Designing a nanobody against a TerB family protein

The nanobody covers a mostly helical surface of a TerB family tellurite resistance protein from a Flavobacteriales bacterium, where exposed hydrophobic side chains lie among acidic and basic ones. All structures here are modeled, so read every effect on binding as a prediction rather than a measurement.

Target sequence: MEFSENREERIAILTMLTHVSDMDGNIDEREELLIRSIAIKLNIDEQTTDDILSGTLSAEIKAPTDEWDRIPYFQMCVMASGVNGDFNEKETLYCKRLGMRLGLRDATLDKAIELFKQYYPKSVPLDLLKKTFQVNHN

Starting nanobody: QVQLVQSGGGLVQAGGSLRLSCAASVRGSRIFKMGWYRQAPGKQRELVADITSRGKINYADSGKGRFTISRDNAKNTVYLQMNRLKPEDTAVYYCHAILPGLNIIEAWGQGTQVTVSS

The two are predicted to dock like this:
Amino acid sequence: MEFSENREERIAILTMLTHVSDMDGNIDEREELLIRSIAIKLNIDEQTTDDILSGTLSAEIKAPTDEWDRIPYFQMCVMASGVNGDFNEKETLYCKRLGMRLGLRDATLDKAIELFKQYYPKSVPLDLLKKTFQVNHN
Amino acid sequence: QVQLVQSGGGLVQAGGSLRLSCAASVRGSRIFKMGWYRQAPGKQRELVADITSRGKINYADSGKGRFTISRDNAKNTVYLQMNRLKPEDTAVYYCHAILPGLNIIEAWGQGTQVTVSS
Repeated sequence: MEFSENREERIAILTMLTHVSDMDGNIDEREELLIRSIAIKLNIDEQTTDDILSGTLSAEIKAPTDEWDRIPYFQMCVMASGVNGDFNEKETLYCKRLGMRLGLRDATLDKAIELFKQYYPKSVPLDLLKKTFQVNHN
Repeated sequence: QVQLVQSGGGLVQAGGSLRLSCAASVRGSRIFKMGWYRQAPGKQRELVADITSRGKINYADSGKGRFTISRDNAKNTVYLQMNRLKPEDTAVYYCHAILPGLNIIEAWGQGTQVTVSS
């Protein structure tokens, strides 16, 4: 899956994934491993990832504004999270929490996960994601 | 491919000490978590201790207070200092590493026998 050439956008996405843990304590080990794996998929170096995790670096202003533009990143997170294909209730809830960090609405998350299930273990093609989600409606 | 090469171990009297070392073939900063597992005959492999790249340490109850894990990222190495050894600590000890990536990589060392005689 091809991601934005804008490095600041990719850093903003990674930063959003860390938000839940900033005020409530440390990011747990599972989530840190996921965040570091996503950083590699986004071609973000180790030092920048360390700076994001420590709170030293922030790049919020470059996140995509449209919900649909965040869905490819959501798919990447779901595929990296270790989903094993059956998308049981526990795994589905975990995936939805990742999407909420990316600012996706609950209805969008449900539609996206249903579509991801249909294509698993392959990623949903960008054209189909665009056709499915580019319309601004509930 | 990540390789983990263990050193240390052997035969020691109860009450003695041993230090295990495990060197990785990649930069230590690339390794999210390193640690030690052990497997006694007829038992499942169990965690002894692990340490993350950010320094968070977890000890299993069996070695707590007697074992110390440490990590030197500059040398790509994890150490397990085992003091006041008991016959119950007799097992094959395995180094373990987890790395982030396009796929998460799990690597194991070759194993080393630790034998504690009474």

Numbering runs sequentially along each chain, not by an antibody scheme. At the start, the nanobody's CDR1 loop forms salt bridges from Arg30 to target Glu46 and from Lys33 to target Glu29, while CDR2 sits near target Glu32. CDR3 lies along the target helix bearing Leu33, Arg36, Ser37, Ile40 and Lys41. Each mutant is made from the working design, the best so far, and every swap is in the nanobody.

1. Isoleucine in place of both Phe32 and Leu99 is predicted to be deleterious. In CDR1, Phe32 rests against target Glu29, Glu32 and Leu33, whereas Leu99 in CDR3 only grazes Leu33. A smaller, branched side chain may cover that patch less well than the ring, but the mutant cannot be placed reliably on the target.

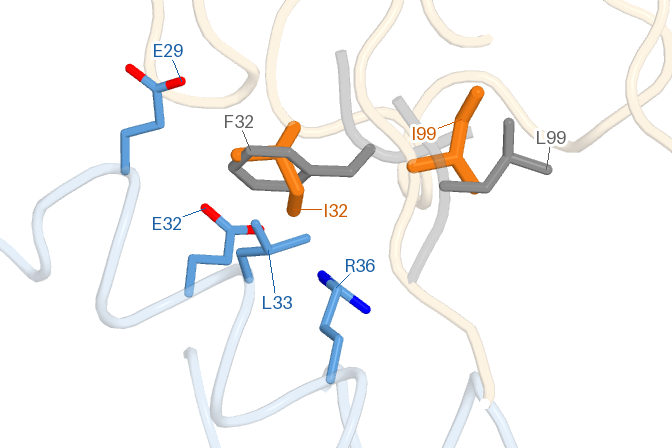
Isoleucine in place of Phe32 and Leu99, with old side chains gray, new ones orange, and target Glu29, Glu32, Leu33 and Arg36 blue. In every panel, a dashed line is a polar contact in that particular model; the text goes by what most predictions agree on, which may be fewer bonds.

2. With tyrosine in place of both Ser53 and Ile98, the nanobody is predicted to bind worse. Ser53 in CDR2 brushes target Glu32 and Arg36, and Ile98 in CDR3 makes a hydrophobic contact with target Leu33. Crowding around Leu33 is possible, although the new binding geometry is uncertain and neither swap is tested alone.

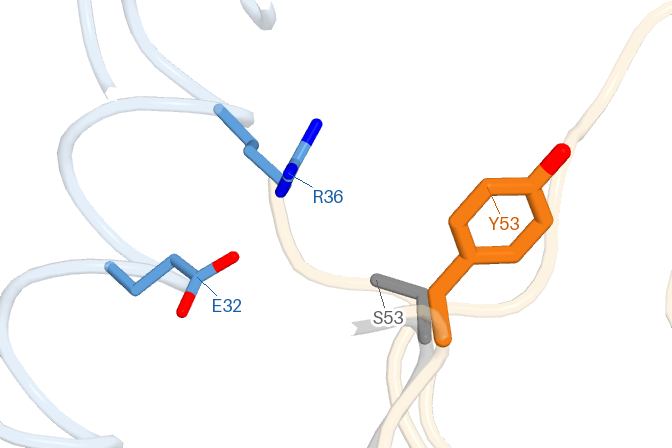
Tyrosine in place of Ser53, overlaid on the earlier pose beside target Glu32 and Arg36.

3. Asparagine in place of Ser29 and isoleucine in place of Gly101 are together predicted to be harmful. Ser29 hardly meets target Glu46, but the Gly101 backbone hydrogen-bonds to target Ser37. So close an approach may leave little room for a branched side chain; no dependable model of the mutant confirms this.

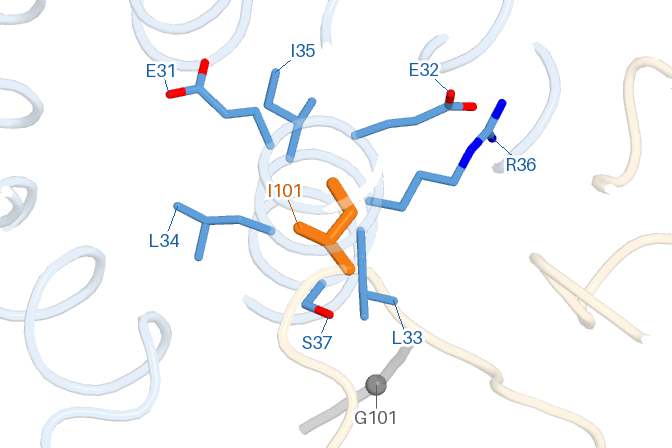
Isoleucine in place of Gly101, overlaid on the earlier pose along target residues Glu31 to Ser37.

4. A mutant with leucine in place of Ser29 and glutamine in place of Arg30 is predicted to bind worse. Ser29 is peripheral, while Arg30 lies against target Glu46 and pairs with its charge. Neutral glutamine cannot form that salt bridge, and the mutant's position is too uncertain to show whether anything compensates.

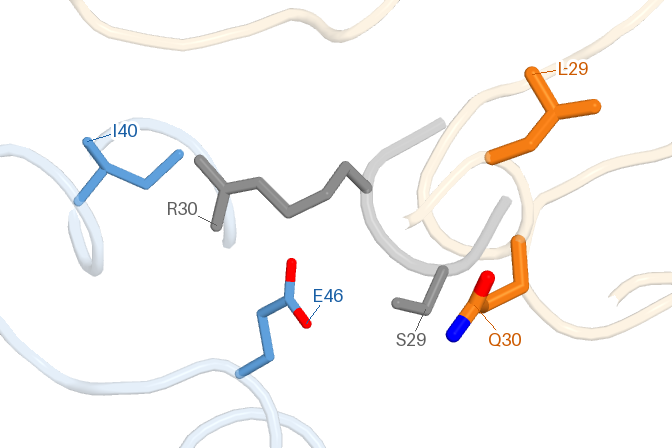
Leucine in place of Ser29 and glutamine in place of Arg30, overlaid on the earlier pose near target Ile40 and Glu46.

5. Lysine in place of Arg30, with proline in place of Ile104, is predicted to be deleterious. Lysine retains the positive charge that suits target Glu46. Proline replaces a CDR3 side chain touching target Leu33 and restricts the backbone, so it may distort the loop, though no reliable arrangement emerges. The starting nanobody remains the working design.

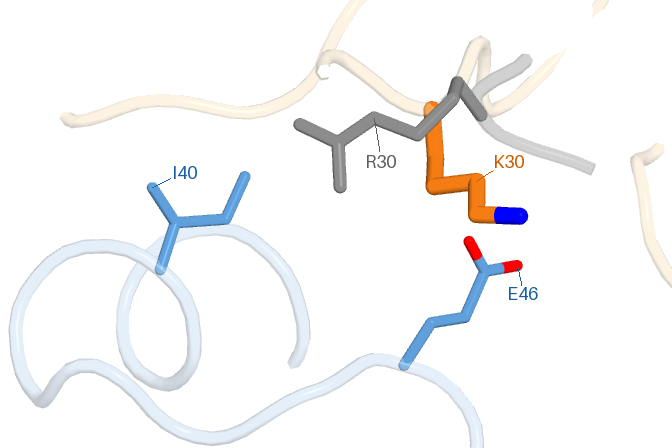
Lysine in place of Arg30, near target Ile40 and Glu46.

6. Histidine in place of Ser29, with serine in place of Arg30, is predicted to be beneficial. Ser30 exchanges the salt bridge to target Glu46 for a hydrogen bond, and position 29 goes from a glancing contact to no consistent one. A hydroxyl suits a carboxylate, but these contacts do not explain the gain. Both swaps enter the working design.

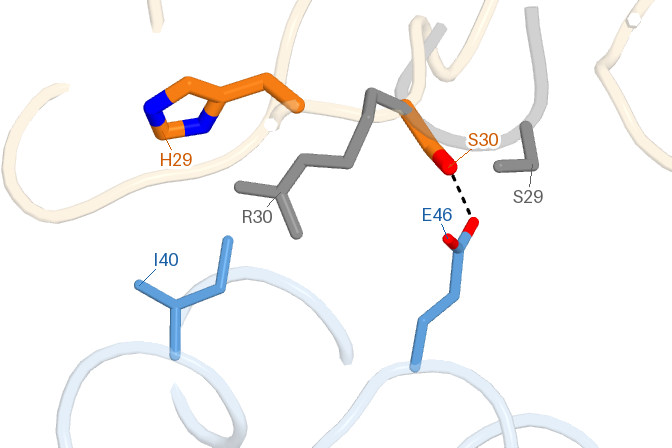
Histidine in place of Ser29 and serine in place of Arg30, beside target Ile40 and Glu46.

7. With asparagine in place of Ser30 and lysine in place of Gly101, the nanobody is predicted to bind far worse. Both old residues make hydrogen bonds, Ser30 to target Glu46 and the Gly101 backbone to target Ser37. The loop may need glycine's small size or flexibility, but the mutant has no trustworthy placement to inspect.

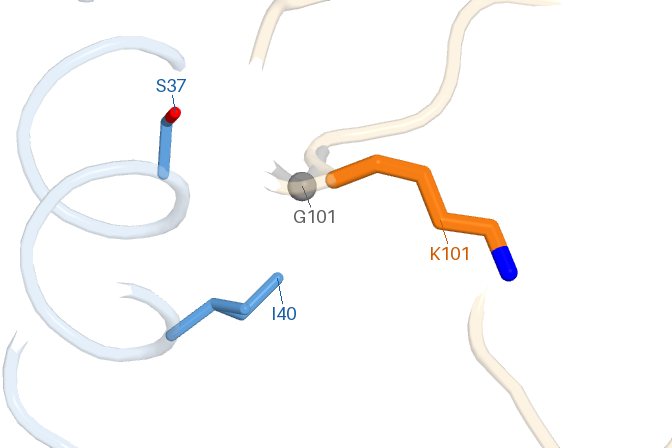
Lysine in place of Gly101, near target Ser37 and Ile40.

8. Histidine in place of Pro100 and glutamate in place of Gly101 are predicted to be very harmful. Pro100 nestles against target Arg36, Ser37 and Ile40, next to the glycine's backbone bond. The new contacts cannot be assigned with confidence. Hydrophobic, basic and acidic replacements for Gly101 have now all fared poorly, suggesting a problem of shape, although each comes with another swap.

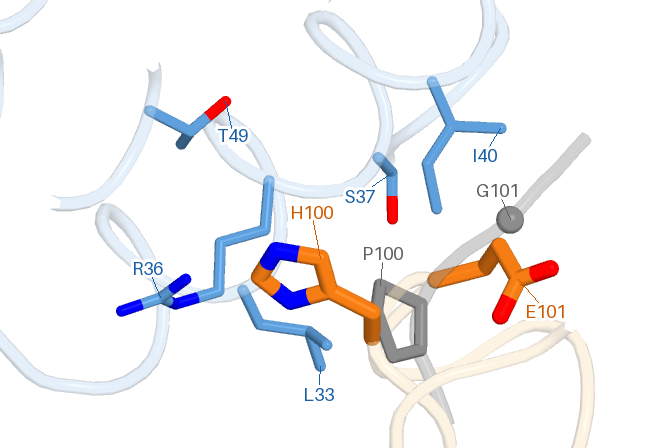
Histidine in place of Pro100 and glutamate in place of Gly101, overlaid on the earlier pose by target Leu33, Arg36, Ser37 and Ile40.

9. Putting isoleucine in place of Pro100 and proline in place of Ile104 is predicted to be deleterious. The old pair meets the target helix from Leu33 to Ile40. Moving proline's rigid ring along CDR3 could reshape the loop, but how this mutant would sit is unresolved.

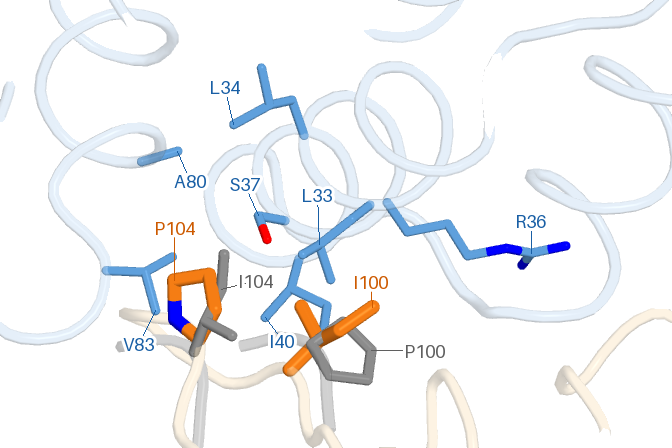
Isoleucine in place of Pro100 and proline in place of Ile104, with target Leu33, Ser37, Ile40 and their neighbors.

10. The mutant carrying threonine in place of Ser30 and glycine in place of Ile104 is predicted to bind worse. Threonine keeps the hydrogen bond to target Glu46 and adds a backbone one. Gly104 loses contact with target Leu33, Pro100 leaves target Ser37, and Leu102 loses its backbone bond to target Lys41. The isoleucine side chain may therefore steady much of CDR3.

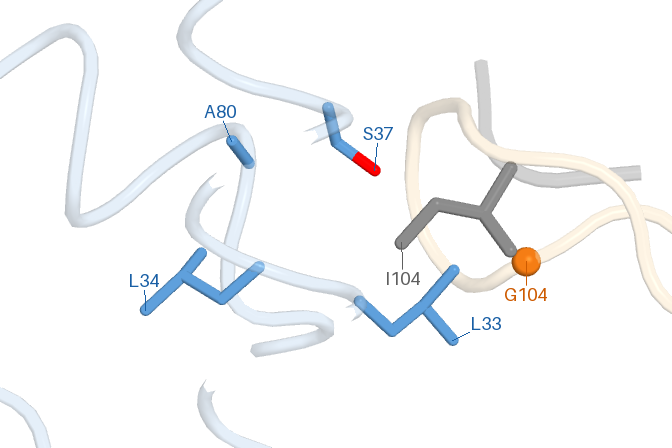
Glycine in place of Ile104, near target Leu33, Leu34, Ser37 and Ala80.

11. Arginine in place of Ser30 and tyrosine in place of Pro100 are predicted to be strongly beneficial. Arg30 restores the salt bridge to target Glu46. Tyr100 keeps proline's contacts with target Arg36, Ser37 and Ile40, adds Leu33, and hydrogen-bonds to Glu46. Nanobody Thr52 leaves target Glu29, but Ile104 now touches target Ser81 and forms backbone-to-backbone hydrogen bonds with the target loop at Gly82 and Asn84. A broad ring with a polar tip plausibly suits this mixed surface, though the swaps share the credit. Both are carried forward.

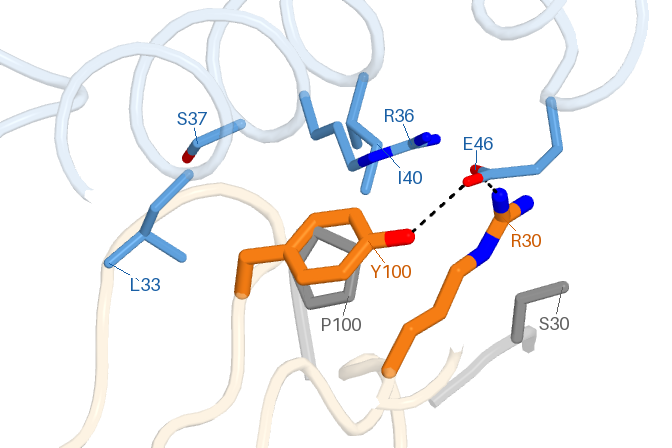
Arginine in place of Ser30 and tyrosine in place of Pro100, with target Leu33, Arg36, Ser37, Ile40 and Glu46.

12. Phenylalanine in place of Asn103, with histidine in place of Ile104, is predicted to be harmful. Where Asn103 skims target Ser37 and Ala80, Phe103 contacts Ser81 through Val83, Glu91 and Tyr94. His104 hydrogen-bonds to target Asn84 and Glu91 but gives up Leu33 and the backbone pairing. The nanobody shifts, separating its Arg30 from target Glu46 and its Phe32 from target Glu29. These losses seem to outweigh the new contacts.

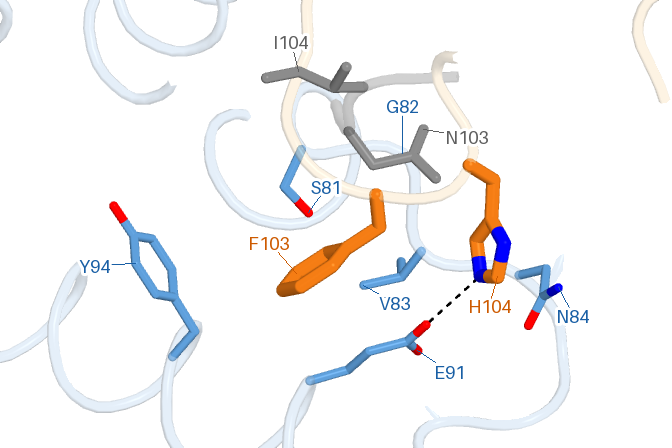
Phenylalanine in place of Asn103 and histidine in place of Ile104, with the old binder overlaid on the new pose by target Ser81 to Asn84, Glu91 and Tyr94.

13. With phenylalanine in place of Tyr100 and leucine in place of Ile104, the nanobody is predicted to bind far worse. Leu104 retains isoleucine's contacts and adds target Ala80. Phe100, lacking the hydroxyl, loses the hydrogen bond to target Glu46 and the contact with Ser37. That points to the hydroxyl as important, although leucine's different branching may contribute.

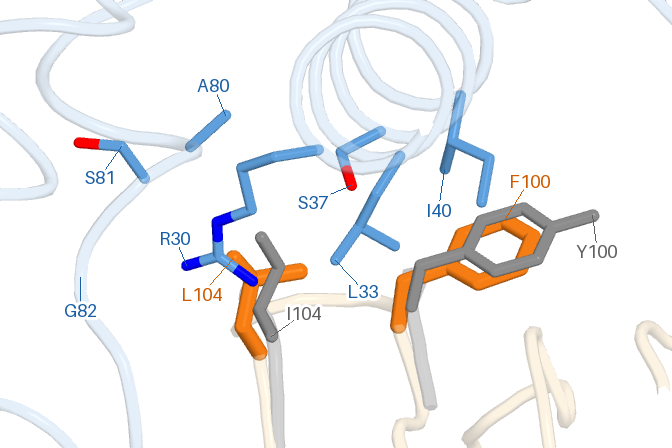
Phenylalanine in place of Tyr100 and leucine in place of Ile104, near target Leu33, Ser37, Ile40 and Ala80 to Gly82.

14. Lysine in place of Arg30 and phenylalanine in place of Ile104 are predicted to be strongly deleterious. Lysine preserves the salt bridge to target Glu46. Phe104 settles against the target's own Arg30, Leu33, Leu34 and Ser37, abandoning the backbone bonds to Gly82 and Asn84. Hydrogen bonds from Tyr100 to target Glu46 and from Leu102 to target Lys41 also vanish, suggesting that the bulky ring displaces CDR3.

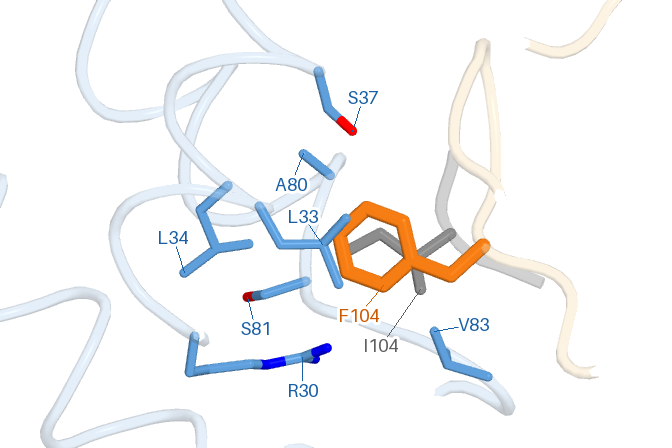
Phenylalanine in place of Ile104, among target Arg30, Leu33, Leu34, Ser37, Ala80, Ser81 and Val83.

15. Isoleucine in place of Arg54, with glycine in place of Leu102, is predicted to be harmful. In CDR2, Ile54 removes a positive charge near target Arg36, but also a salt bridge to target Glu32. Gly102 keeps the backbone bond to target Lys41 without leucine's packing there, and Ile104 loses its bond to target Gly82. A looser CDR3 may account for part of the cost.

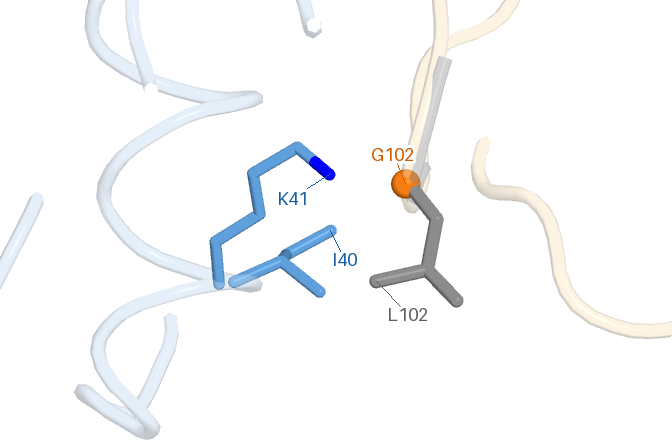
Glycine in place of Leu102, beside target Ile40 and Lys41.

16. A mutant with proline in place of Arg30 and serine in place of Lys33 is predicted to bind worse. The CDR1 salt bridges to target Glu46 and Glu29 disappear. Pro30 only grazes target Ile40 and Glu46, and Ser33 finds no lasting partner. Short, uncharged residues appear to serve these glutamates poorly when introduced together.

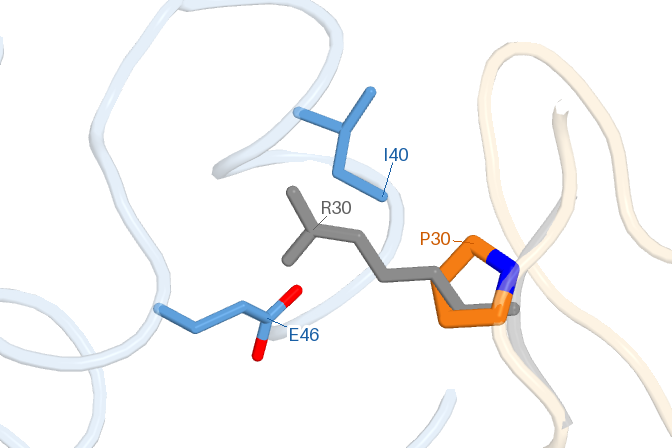
Proline in place of Arg30, near target Ile40 and Glu46.

17. Tyrosine in place of Ser53, with asparagine in place of Arg54, is predicted to be helpful. Ser53 has no stable contact in the working design, whereas Tyr53 lies against target Glu32 and Arg36 and hydrogen-bonds to both. Asn54 makes no steady contact, shedding the Glu32 salt bridge along with the like charge near Arg36. Nanobody Leu102 also gains target Ile40. The neutral ring seems to engage both charges without repulsion. Mutant 2 has the same tyrosine, so its companion swap or background probably matters. Both swaps are kept.

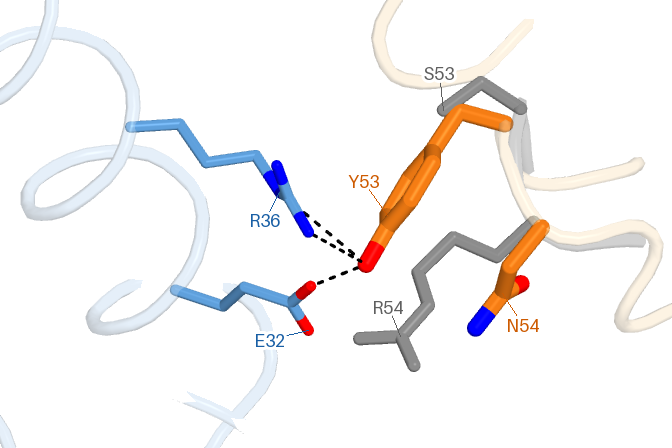
Tyrosine in place of Ser53 and asparagine in place of Arg54, with target Glu32 and Arg36.

18. Leucine in place of Ile98 and valine in place of Tyr100 are predicted to be deleterious. Leu98 still meets target Leu33. Val100 keeps target Leu33, Arg36 and Ser37 but no longer reaches Ile40 or Glu46. Nanobody Ile104 gains target Leu34 while losing Ser81 and the bond to Gly82. Valine's short reach and missing hydroxyl are the likelier cause.

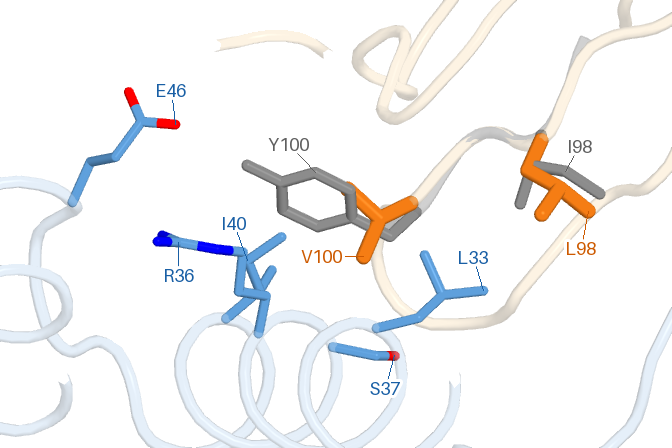
Leucine in place of Ile98 and valine in place of Tyr100, with target Leu33, Arg36, Ser37, Ile40 and Glu46.

The best design overall is mutant 17: QVQLVQSGGGLVQAGGSLRLSCAASVRGHRIFKMGWYRQAPGKQRELVADITYNGKINYADSGKGRFTISRDNAKNTVYLQMNRLKPEDTAVYYCHAILYGLNIIEAWGQGTQVTVSS

It carries histidine in place of Ser29, tyrosine in place of Ser53, asparagine in place of Arg54 and tyrosine in place of Pro100, with Arg30 restored. It is predicted to bind far better than the starting nanobody, with moderate confidence in the modeled interface.

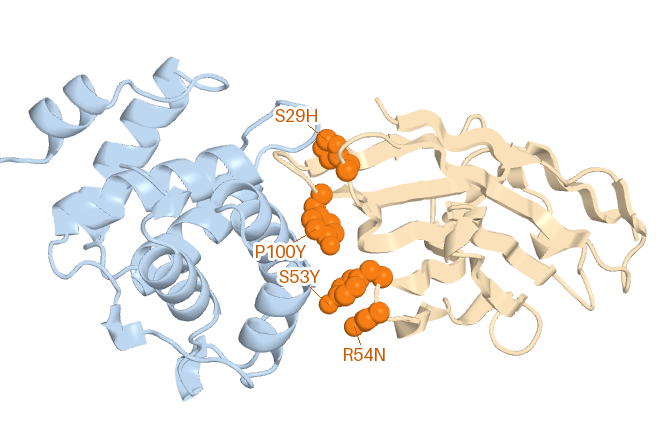
The final complex, with the target pale blue, the nanobody pale orange, and side chains that differ from the start as orange spheres.

Against this target, the predictions favor a binder that covers Leu33 and Ile40 while offering partners to the surrounding charges. Nanobody Tyr100 is central, with its ring along the helix and its hydroxyl suited to target Glu46. Hydrophobic Phe32, Ile98 and Ile104 gather around target Leu33, and Leu102 covers target Ile40 and Lys41. The nanobody's backbone contributes too, bonding from Gly101 to target Ser37, from Leu102 to Lys41, and from Ile104 to Gly82 and Asn84. At the edges, the favored design has basic Arg30 and Lys33 facing target Glu46 and Glu29, and Tyr53, beside a neutral residue 54, spanning target Glu32 and Arg36.

Because the swaps come in pairs, what to avoid at any one position is an inference. The predictions disfavor adding a side chain at 101, stripping the one at 102, losing tyrosine's reach or hydroxyl at 100, and removing both CDR1 salt bridges. They also favor leaving isoleucine at 104, where it links the target's helix to the neighboring loop.